Researcher: The target is a LuxR-type helix-turn-helix domain protein from an unclassified Variovorax, and our sequence may cover just one domain. Its site is a mostly helical surface with a few adjoining loop residues.

The target sequence is: MKTELTRRERDVLVLIVKGLNNKQIARELGLSFYTVKNHVGRLFDRINVASRLEAAVWYMQEGNTP

The starting antibody Fv is: VH: QVQLQESGPGLVKPSETLSLTCTVSGGSDELEGNLFGWIRQPPGKGLEWIGSIDSSGFTSYNPSLKSRVTISVDTSKNQFSLKMNSMTAADTAVYYCARDDDDDDDDEEGEGSVYFEYWGQGTLVTVSS VL: QSALTQPPSVSGAPGQRVAISCTGSSANTRTPIIIHWYQQLPRTAPKLLIYGNNKRPSGVPDRFSGSQSGTSASLVITGLQPEDEADYFCQSLVRSLFILVFGTGTKVTVL

Folding the sequences together gives this model.
Amino acid sequence: MKTELTRRERDVLVLIVKGLNNKQIARELGLSFYTVKNHVGRLFDRINVASRLEAAVWYMQEGNTP
Amino acid sequence: QVQLQESGPGLVKPSETLSLTCTVSGGSDELEGNLFGWIRQPPGKGLEWIGSIDSSGFTSYNPSLKSRVTISVDTSKNQFSLKMNSMTAADTAVYYCARDDDDDDDDEEGEGSVYFEYWGQGTLVTVSS
Amino acid sequence: QSALTQPPSVSGAPGQRVAISCTGSSANTRTPIIIHWYQQLPRTAPKLLIYGNNKRPSGVPDRFSGSQSGTSASLVITGLQPEDEADYFCQSLVRSLFILVFGTGTKVTVL
């Protein structure tokens, strides 16, 4: 079964791939810093990665583009 | 400097609801951008995190307490509150409010942690018939 | 869920070194555990002592230090002083669930 991300998890992942930190992501998405921290934690668990670099690799391997 | 002060009744009857308020002062943006938590400590025992909230409505709760706990924020009063239903003698404790700063932007992964730099003095809540 | 286990008590004479362990149950996590430490003097609120495993807030003496290895963290007090007699708690965040966990607590006694 292919992993399904929520809309917000996907929005966060795209910005991670673009190199934004959590404060920049919060500002871009109009979310609190802590909401972004929670999304990153859930995202990493869901796609089984431990770092932003691994998340970016996962994103590219899924056939996505920046 | 940032100060937190708990207020509420010191005595609650069994089965009733505890209602506590934490008033935040001494900062330019007292509630904005920060995470606030409730932590309790039964006499002679350890610390137990109850839950946390920020001004945007992000919440997280201790799974063992979640069914009977509600934390809320009132930004117009620089306050956040705890309600805990169905109190029993086991809920007798000192209740603390506390604040995490949102300044952990030095995390290499942007994944940071949460730790409480500022604490209220605590308020004893006794549950007795 | 996650648990942080500490020894119930440690003791030392003035000037000695004591260490307090904090052991987590999540040896298999991909993300390193980040541990914070609080000091609680008798009848007072907890006070942040160490954050991010090994960083001291302003005003905390350098005789307090922290480290982390694998599933364990350690708080070390060198040059033990009578005012160090307190309870000490470790704490972490379970990031994927956003759950804060406090350790079981350690009473430090100065002999």

Modeller: We number each chain sequentially, with HC for heavy and LC for light. All structures and binding effects here are predictions from computer-built interfaces, not measurements.

Researcher: HC F58 packs against target Y34, T35 and N38, HC D100 hydrogen-bonds to and rests on Y34, and HC E109 grazes S51 and R52. Do HC F58Q, D100W and E109N together strengthen the predicted hold?

Modeller: No, predicted binding gets much weaker, and the mutant has no reliable pose. Losing both an aromatic surface and a hydrogen-bonding carboxylate beside target Y34 may be responsible.

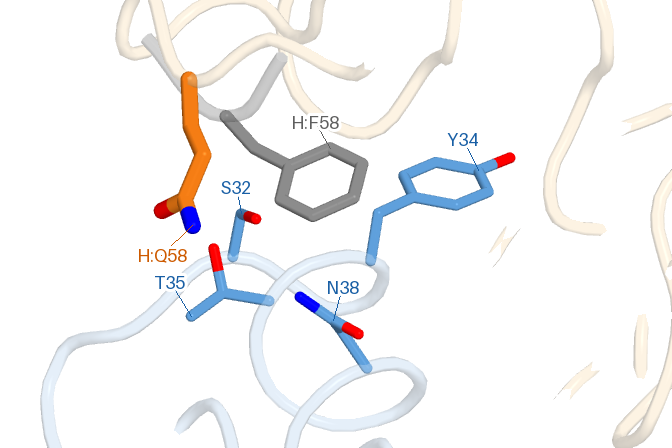
HC F58Q overlaid on the earlier pose near target Y34, T35 and N38, with the old side chain gray, the new orange and target residues blue. Only one of the repeated predictions is pictured each time, with dashes for its possible hydrogen bonds; a bond that most other predictions lack is treated as absent in the text.

Researcher: HC L35 in CDR-H1 also leans on target Y34, while HC D103 brushes K23. Do HC L35D, F58V and D103N weaken or strengthen the modelled grip?

Modeller: They weaken it greatly, leaving no trustworthy pose. A charge at HC 35 and a smaller side chain at HC 58 probably strip hydrophobic cover from the tyrosine.

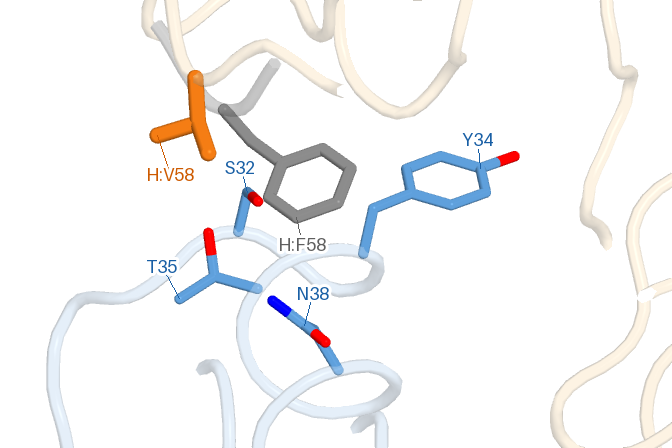
HC F58V overlaid on the earlier pose near target Y34, T35 and N38.

Researcher: In CDR-H2, HC D54 hydrogen-bonds to target S32 and touches Y34, as HC F58 does. Do HC D54E and F58L do anything to predicted binding?

Modeller: Yes, they weaken it, and the pose is uncertain. Glutamate may overreach target S32, and leucine, though hydrophobic, lacks a flat ring.

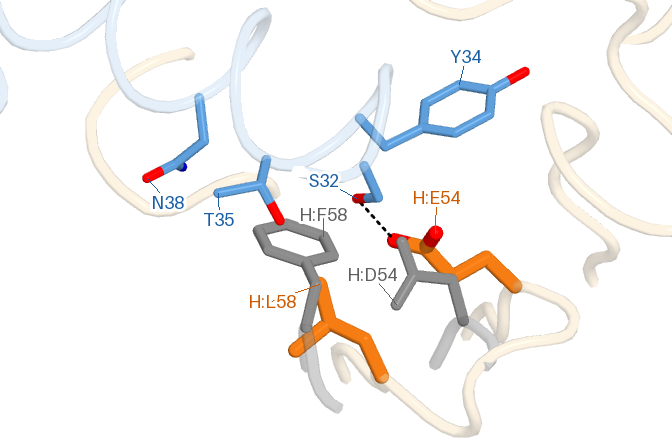
HC D54E and F58L near target S32, Y34, T35 and N38.

Researcher: Take the same HC F58 ring and the marginal HC D103 contact. Do HC F58N and D103S make a weaker predicted binder?

Modeller: Yes, far weaker, without a dependable pose. All four mutants lacking HC F58 fare worse, suggesting its ring matters, although each carries other replacements.

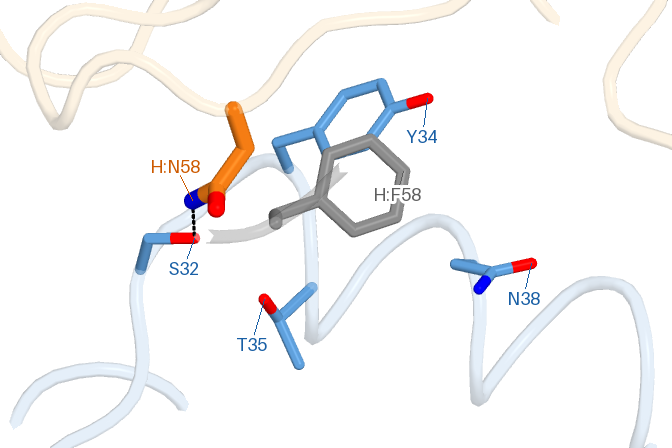
HC F58N near target Y34, T35 and N38.

Researcher: HC G33 and N34 in CDR-H1 only skim target Y34. Do HC G33N and N34V strengthen the computed hold?

Modeller: Yes, they strengthen predicted binding, and this mutant becomes the current lead. HC N33 packs against target F33, offering surface that glycine lacks, while HC V34 still only skims Y34. However, HC D100 and D102 stop packing on Y34, and D102 loses its backbone hydrogen bond to target K23. The contacts therefore don't fully explain the gain, and neither replacement can be credited alone.

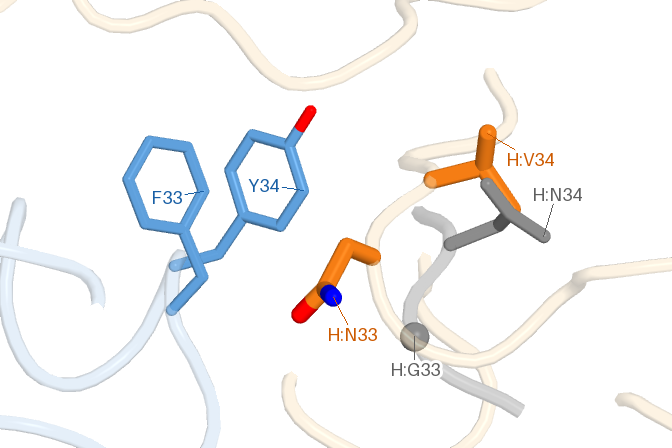
HC G33N and N34V near target F33 and Y34.

Researcher: LC N28 in CDR-L1 grazes target N48, and LC L97 in CDR-L3 has no lasting contact. Do LC N28K and L97S weaken or strengthen the predicted grip?

Modeller: Neither, it is essentially unchanged, so the current lead stays. Neither new side chain engages the target steadily, which probably explains the small effect.

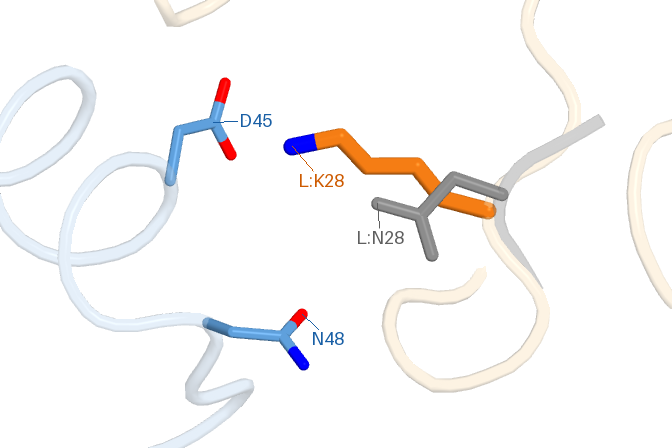
LC N28K near target D45 and N48.

Researcher: HC G112 in CDR-H3 makes no persistent contact either. Does HC G112V, combined with LC N28K and L97S, do anything to predicted binding?

Modeller: Yes, it strengthens it greatly, and all three carry forward in the current lead. HC V112 packs against target K37, V40 and G41. LC K28 now lies against target D45, forming a salt bridge and a hydrogen bond to its backbone, while LC S97 brushes N38. LC R95 gains hydrogen bonds to the backbone of target R42 and F44, and HC D100 packs on Y34 again, though HC E111 loses a salt bridge to R52.

The LC pair alone is neutral, so the valine makes the difference in this background. It plausibly fills space over the helix, where target G41 has no side chain, and seats the LC loops more closely.

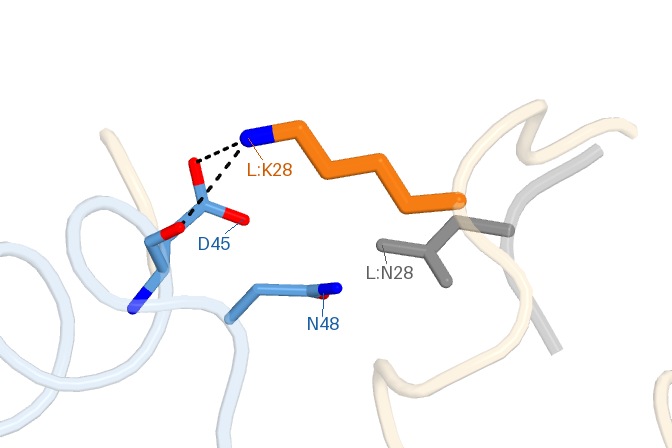
LC N28K near target D45 and N48.

Researcher: HC D107 grazes target N21 and R52, LC K28 pairs with D45, and LC F98 rests on N38. Do HC D107E, LC K28Y and LC F98N make a weaker predicted binder than the current lead?

Modeller: Yes, much weaker, with no convincing pose. Tyrosine cannot keep the salt bridge and asparagine offers less packing surface, so either could contribute.

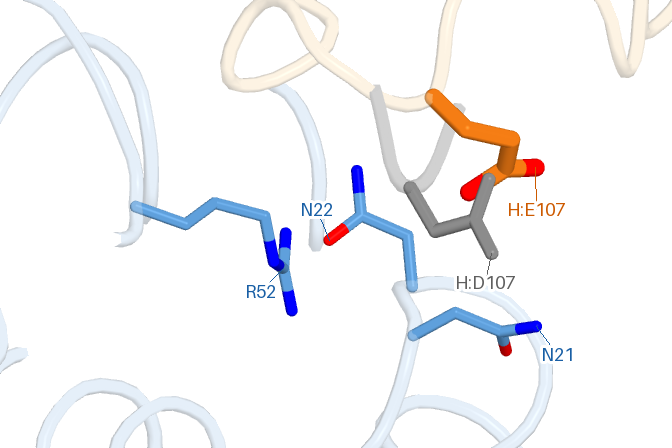
HC D107E near target N21, N22 and R52.

Researcher: HC N33 touches target F33, and HC D54 contacts S32 and Y34. LC R95 in CDR-L3 packs along target G41, F44 and D45, salt-bridges D45 and hydrogen-bonds to the backbone of R42, F44 and V49. Do HC N33V, HC D54L and LC R95W strengthen the modelled hold?

Modeller: No, modelled binding gets far weaker, and no pose is well supported. These hydrophobic replacements likely sacrifice polar interactions on both chains.

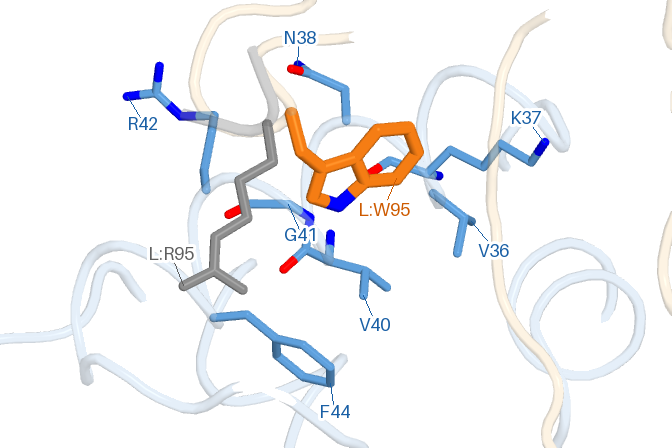
LC R95W overlaid on the earlier pose near target K37, N38, G41, R42 and F44.

Researcher: HC L35 leans on target Y34, HC D102 packs on K23 and F33 and salt-bridges K23, and LC R95 has that network around D45. Do HC L35F, HC D102N and LC R95E weaken or strengthen the predicted grip?

Modeller: They weaken it sharply. HC F35 still packs on target Y34, now joined by HC V114 and N102. N102 keeps F33 but trades the salt bridge for a backbone hydrogen bond to K23. LC E95 merely brushes target G41 and R42, LC K28 loses its hydrogen bond to D45, and LC P32 leaves A50. Reversing the charge near acidic D45 is a likely cause, and extra packing on Y34 apparently cannot compensate.

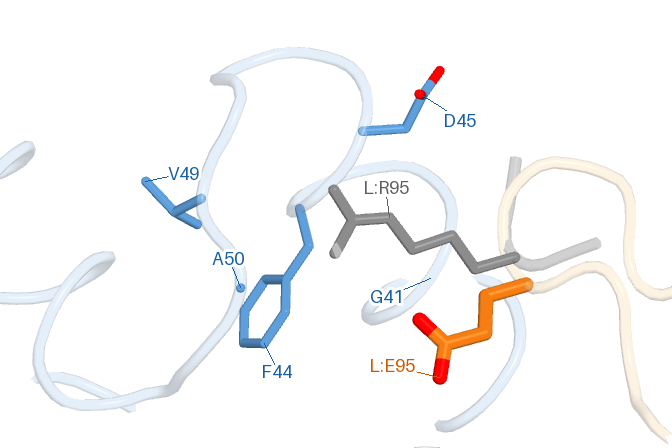
LC R95E near target G41, F44, D45, V49 and A50.

Researcher: HC N33 lies against target F33, HC D100 packs and hydrogen-bonds with Y34, and HC D101 just reaches Y34. Do HC N33R, D100E and D101Y do anything to computed binding?

Modeller: Yes, they weaken it greatly. HC R33 touches target K23 and F33 and makes a backbone hydrogen bond to Y34, but brings its positive charge close to K23. HC E100 stays on Y34 and adds a salt bridge to K37, while HC Y101 finds no stable contact. HC D102 stops packing on K23, LC R30 loses its salt bridge to E54, and LC P32 leaves A50. Repulsion may be shifting the whole interface.

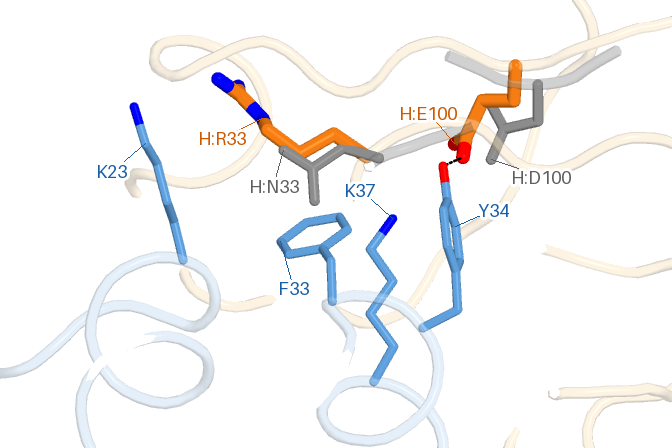
HC N33R and D100E near target K23, F33, Y34 and K37.

Researcher: HC D100 holds target Y34, HC D103 brushes K23, and LC R95 pairs with D45. Do HC D100N, HC D103H and LC R95H make a weaker predicted binder?

Modeller: Yes, far weaker, and the pose is unresolved. Histidine is shorter than arginine and mostly uncharged, so it probably cannot sustain that network. Neutralizing the aspartates may also cost something.

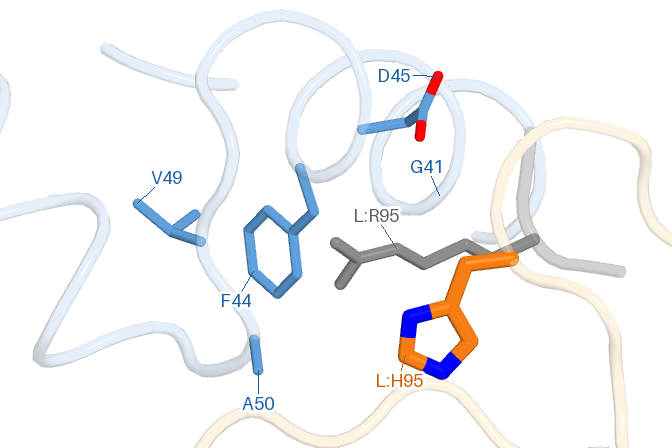
LC R95H near target G41, F44, D45, V49 and A50.

Researcher: With HC D100 on target Y34, LC R95 on D45 and LC F98 on N38, do HC D100P, LC R95T and LC F98L strengthen the predicted hold?

Modeller: No, predicted binding drops steeply, with no credible pose. Proline lacks both the carboxylate and a backbone NH, threonine is short, and leucine has no ring. Their effects cannot be separated.

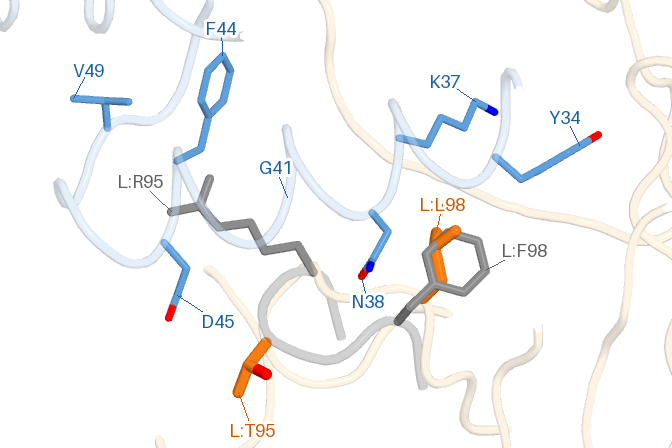
LC R95T and F98L overlaid on the earlier pose near target N38, G41, F44 and D45.

Researcher: HC L35 and D54 flank target Y34, D54 also bonds to S32, and LC S96 sits against D45. Do HC L35V, HC D54A and LC S96R weaken or strengthen the modelled grip?

Modeller: They weaken it severely, and the placement is unreliable. The smaller HC side chains probably loosen the fit around target Y34, while another arginine might crowd D45 despite its complementary charge.

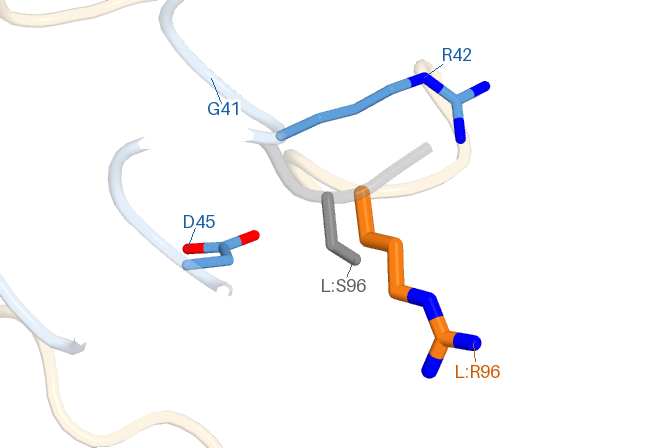
LC S96R near target G41, R42 and D45.

Researcher: HC S56 hydrogen-bonds to target S32, HC D106 has no regular partner, and LC R95 spans G41 to V49. Do HC S56H, HC D106E and LC R95Y do anything to predicted binding?

Modeller: Yes, they weaken it. HC E106 gains packing and a hydrogen bond with target N21, but HC H56 only packs on S32. LC Y95 keeps just G41, and LC K28 lets go of D45. Losing both salt bridges to D45 probably outweighs the new contact.

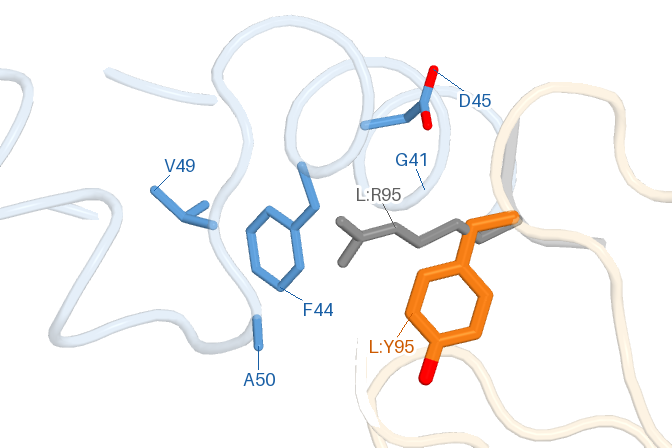
LC R95Y near target G41, F44, D45, V49 and A50.

Researcher: Which design comes out best overall?

Modeller: The one carrying HC G33N, N34V and G112V with LC N28K and L97S. Its modelled interface is confident, and its predicted binding is far stronger than at the start.

Its sequence is: VH: QVQLQESGPGLVKPSETLSLTCTVSGGSDELENVLFGWIRQPPGKGLEWIGSIDSSGFTSYNPSLKSRVTISVDTSKNQFSLKMNSMTAADTAVYYCARDDDDDDDDEEGEVSVYFEYWGQGTLVTVSS VL: QSALTQPPSVSGAPGQRVAISCTGSSAKTRTPIIIHWYQQLPRTAPKLLIYGNNKRPSGVPDRFSGSQSGTSASLVITGLQPEDEADYFCQSLVRSSFILVFGTGTKVTVL

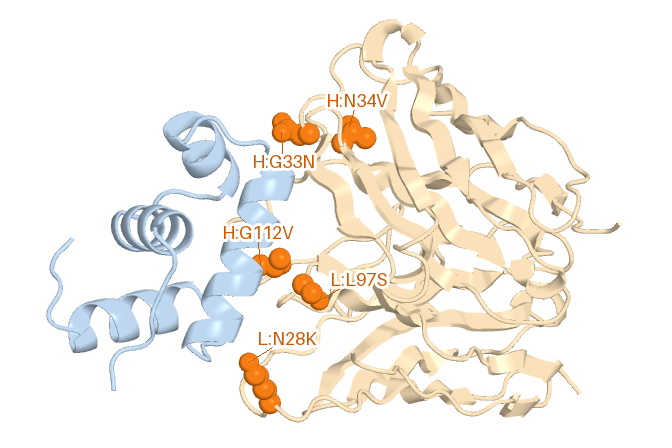
The whole final complex, with the target pale blue, the binder pale orange and side chains that differ from the start as orange spheres.

Researcher: What does this target want from a binder?

Modeller: Around target Y34, the predictions favor hydrophobic HC L35, aromatic HC F58 and a short acidic HC D100, with HC D54 and S56 hydrogen-bonding to S32. Neutral HC N33 and acidic HC D102 suit target F33 and K23. Over target K37, V40 and G41, they favor a compact hydrophobe, HC V112, the best-isolated gain. Target D45 calls for long positive side chains, LC R95 and K28, with small LC S96 alongside. LC F98 covers target N38, and LC R30 pairs with E54.

The predictions argue against removing those aromatic rings, replacing LC R95, putting positive charge beside target K23 or acid beside D45. Because the replacements come in groups, these preferences remain inferences.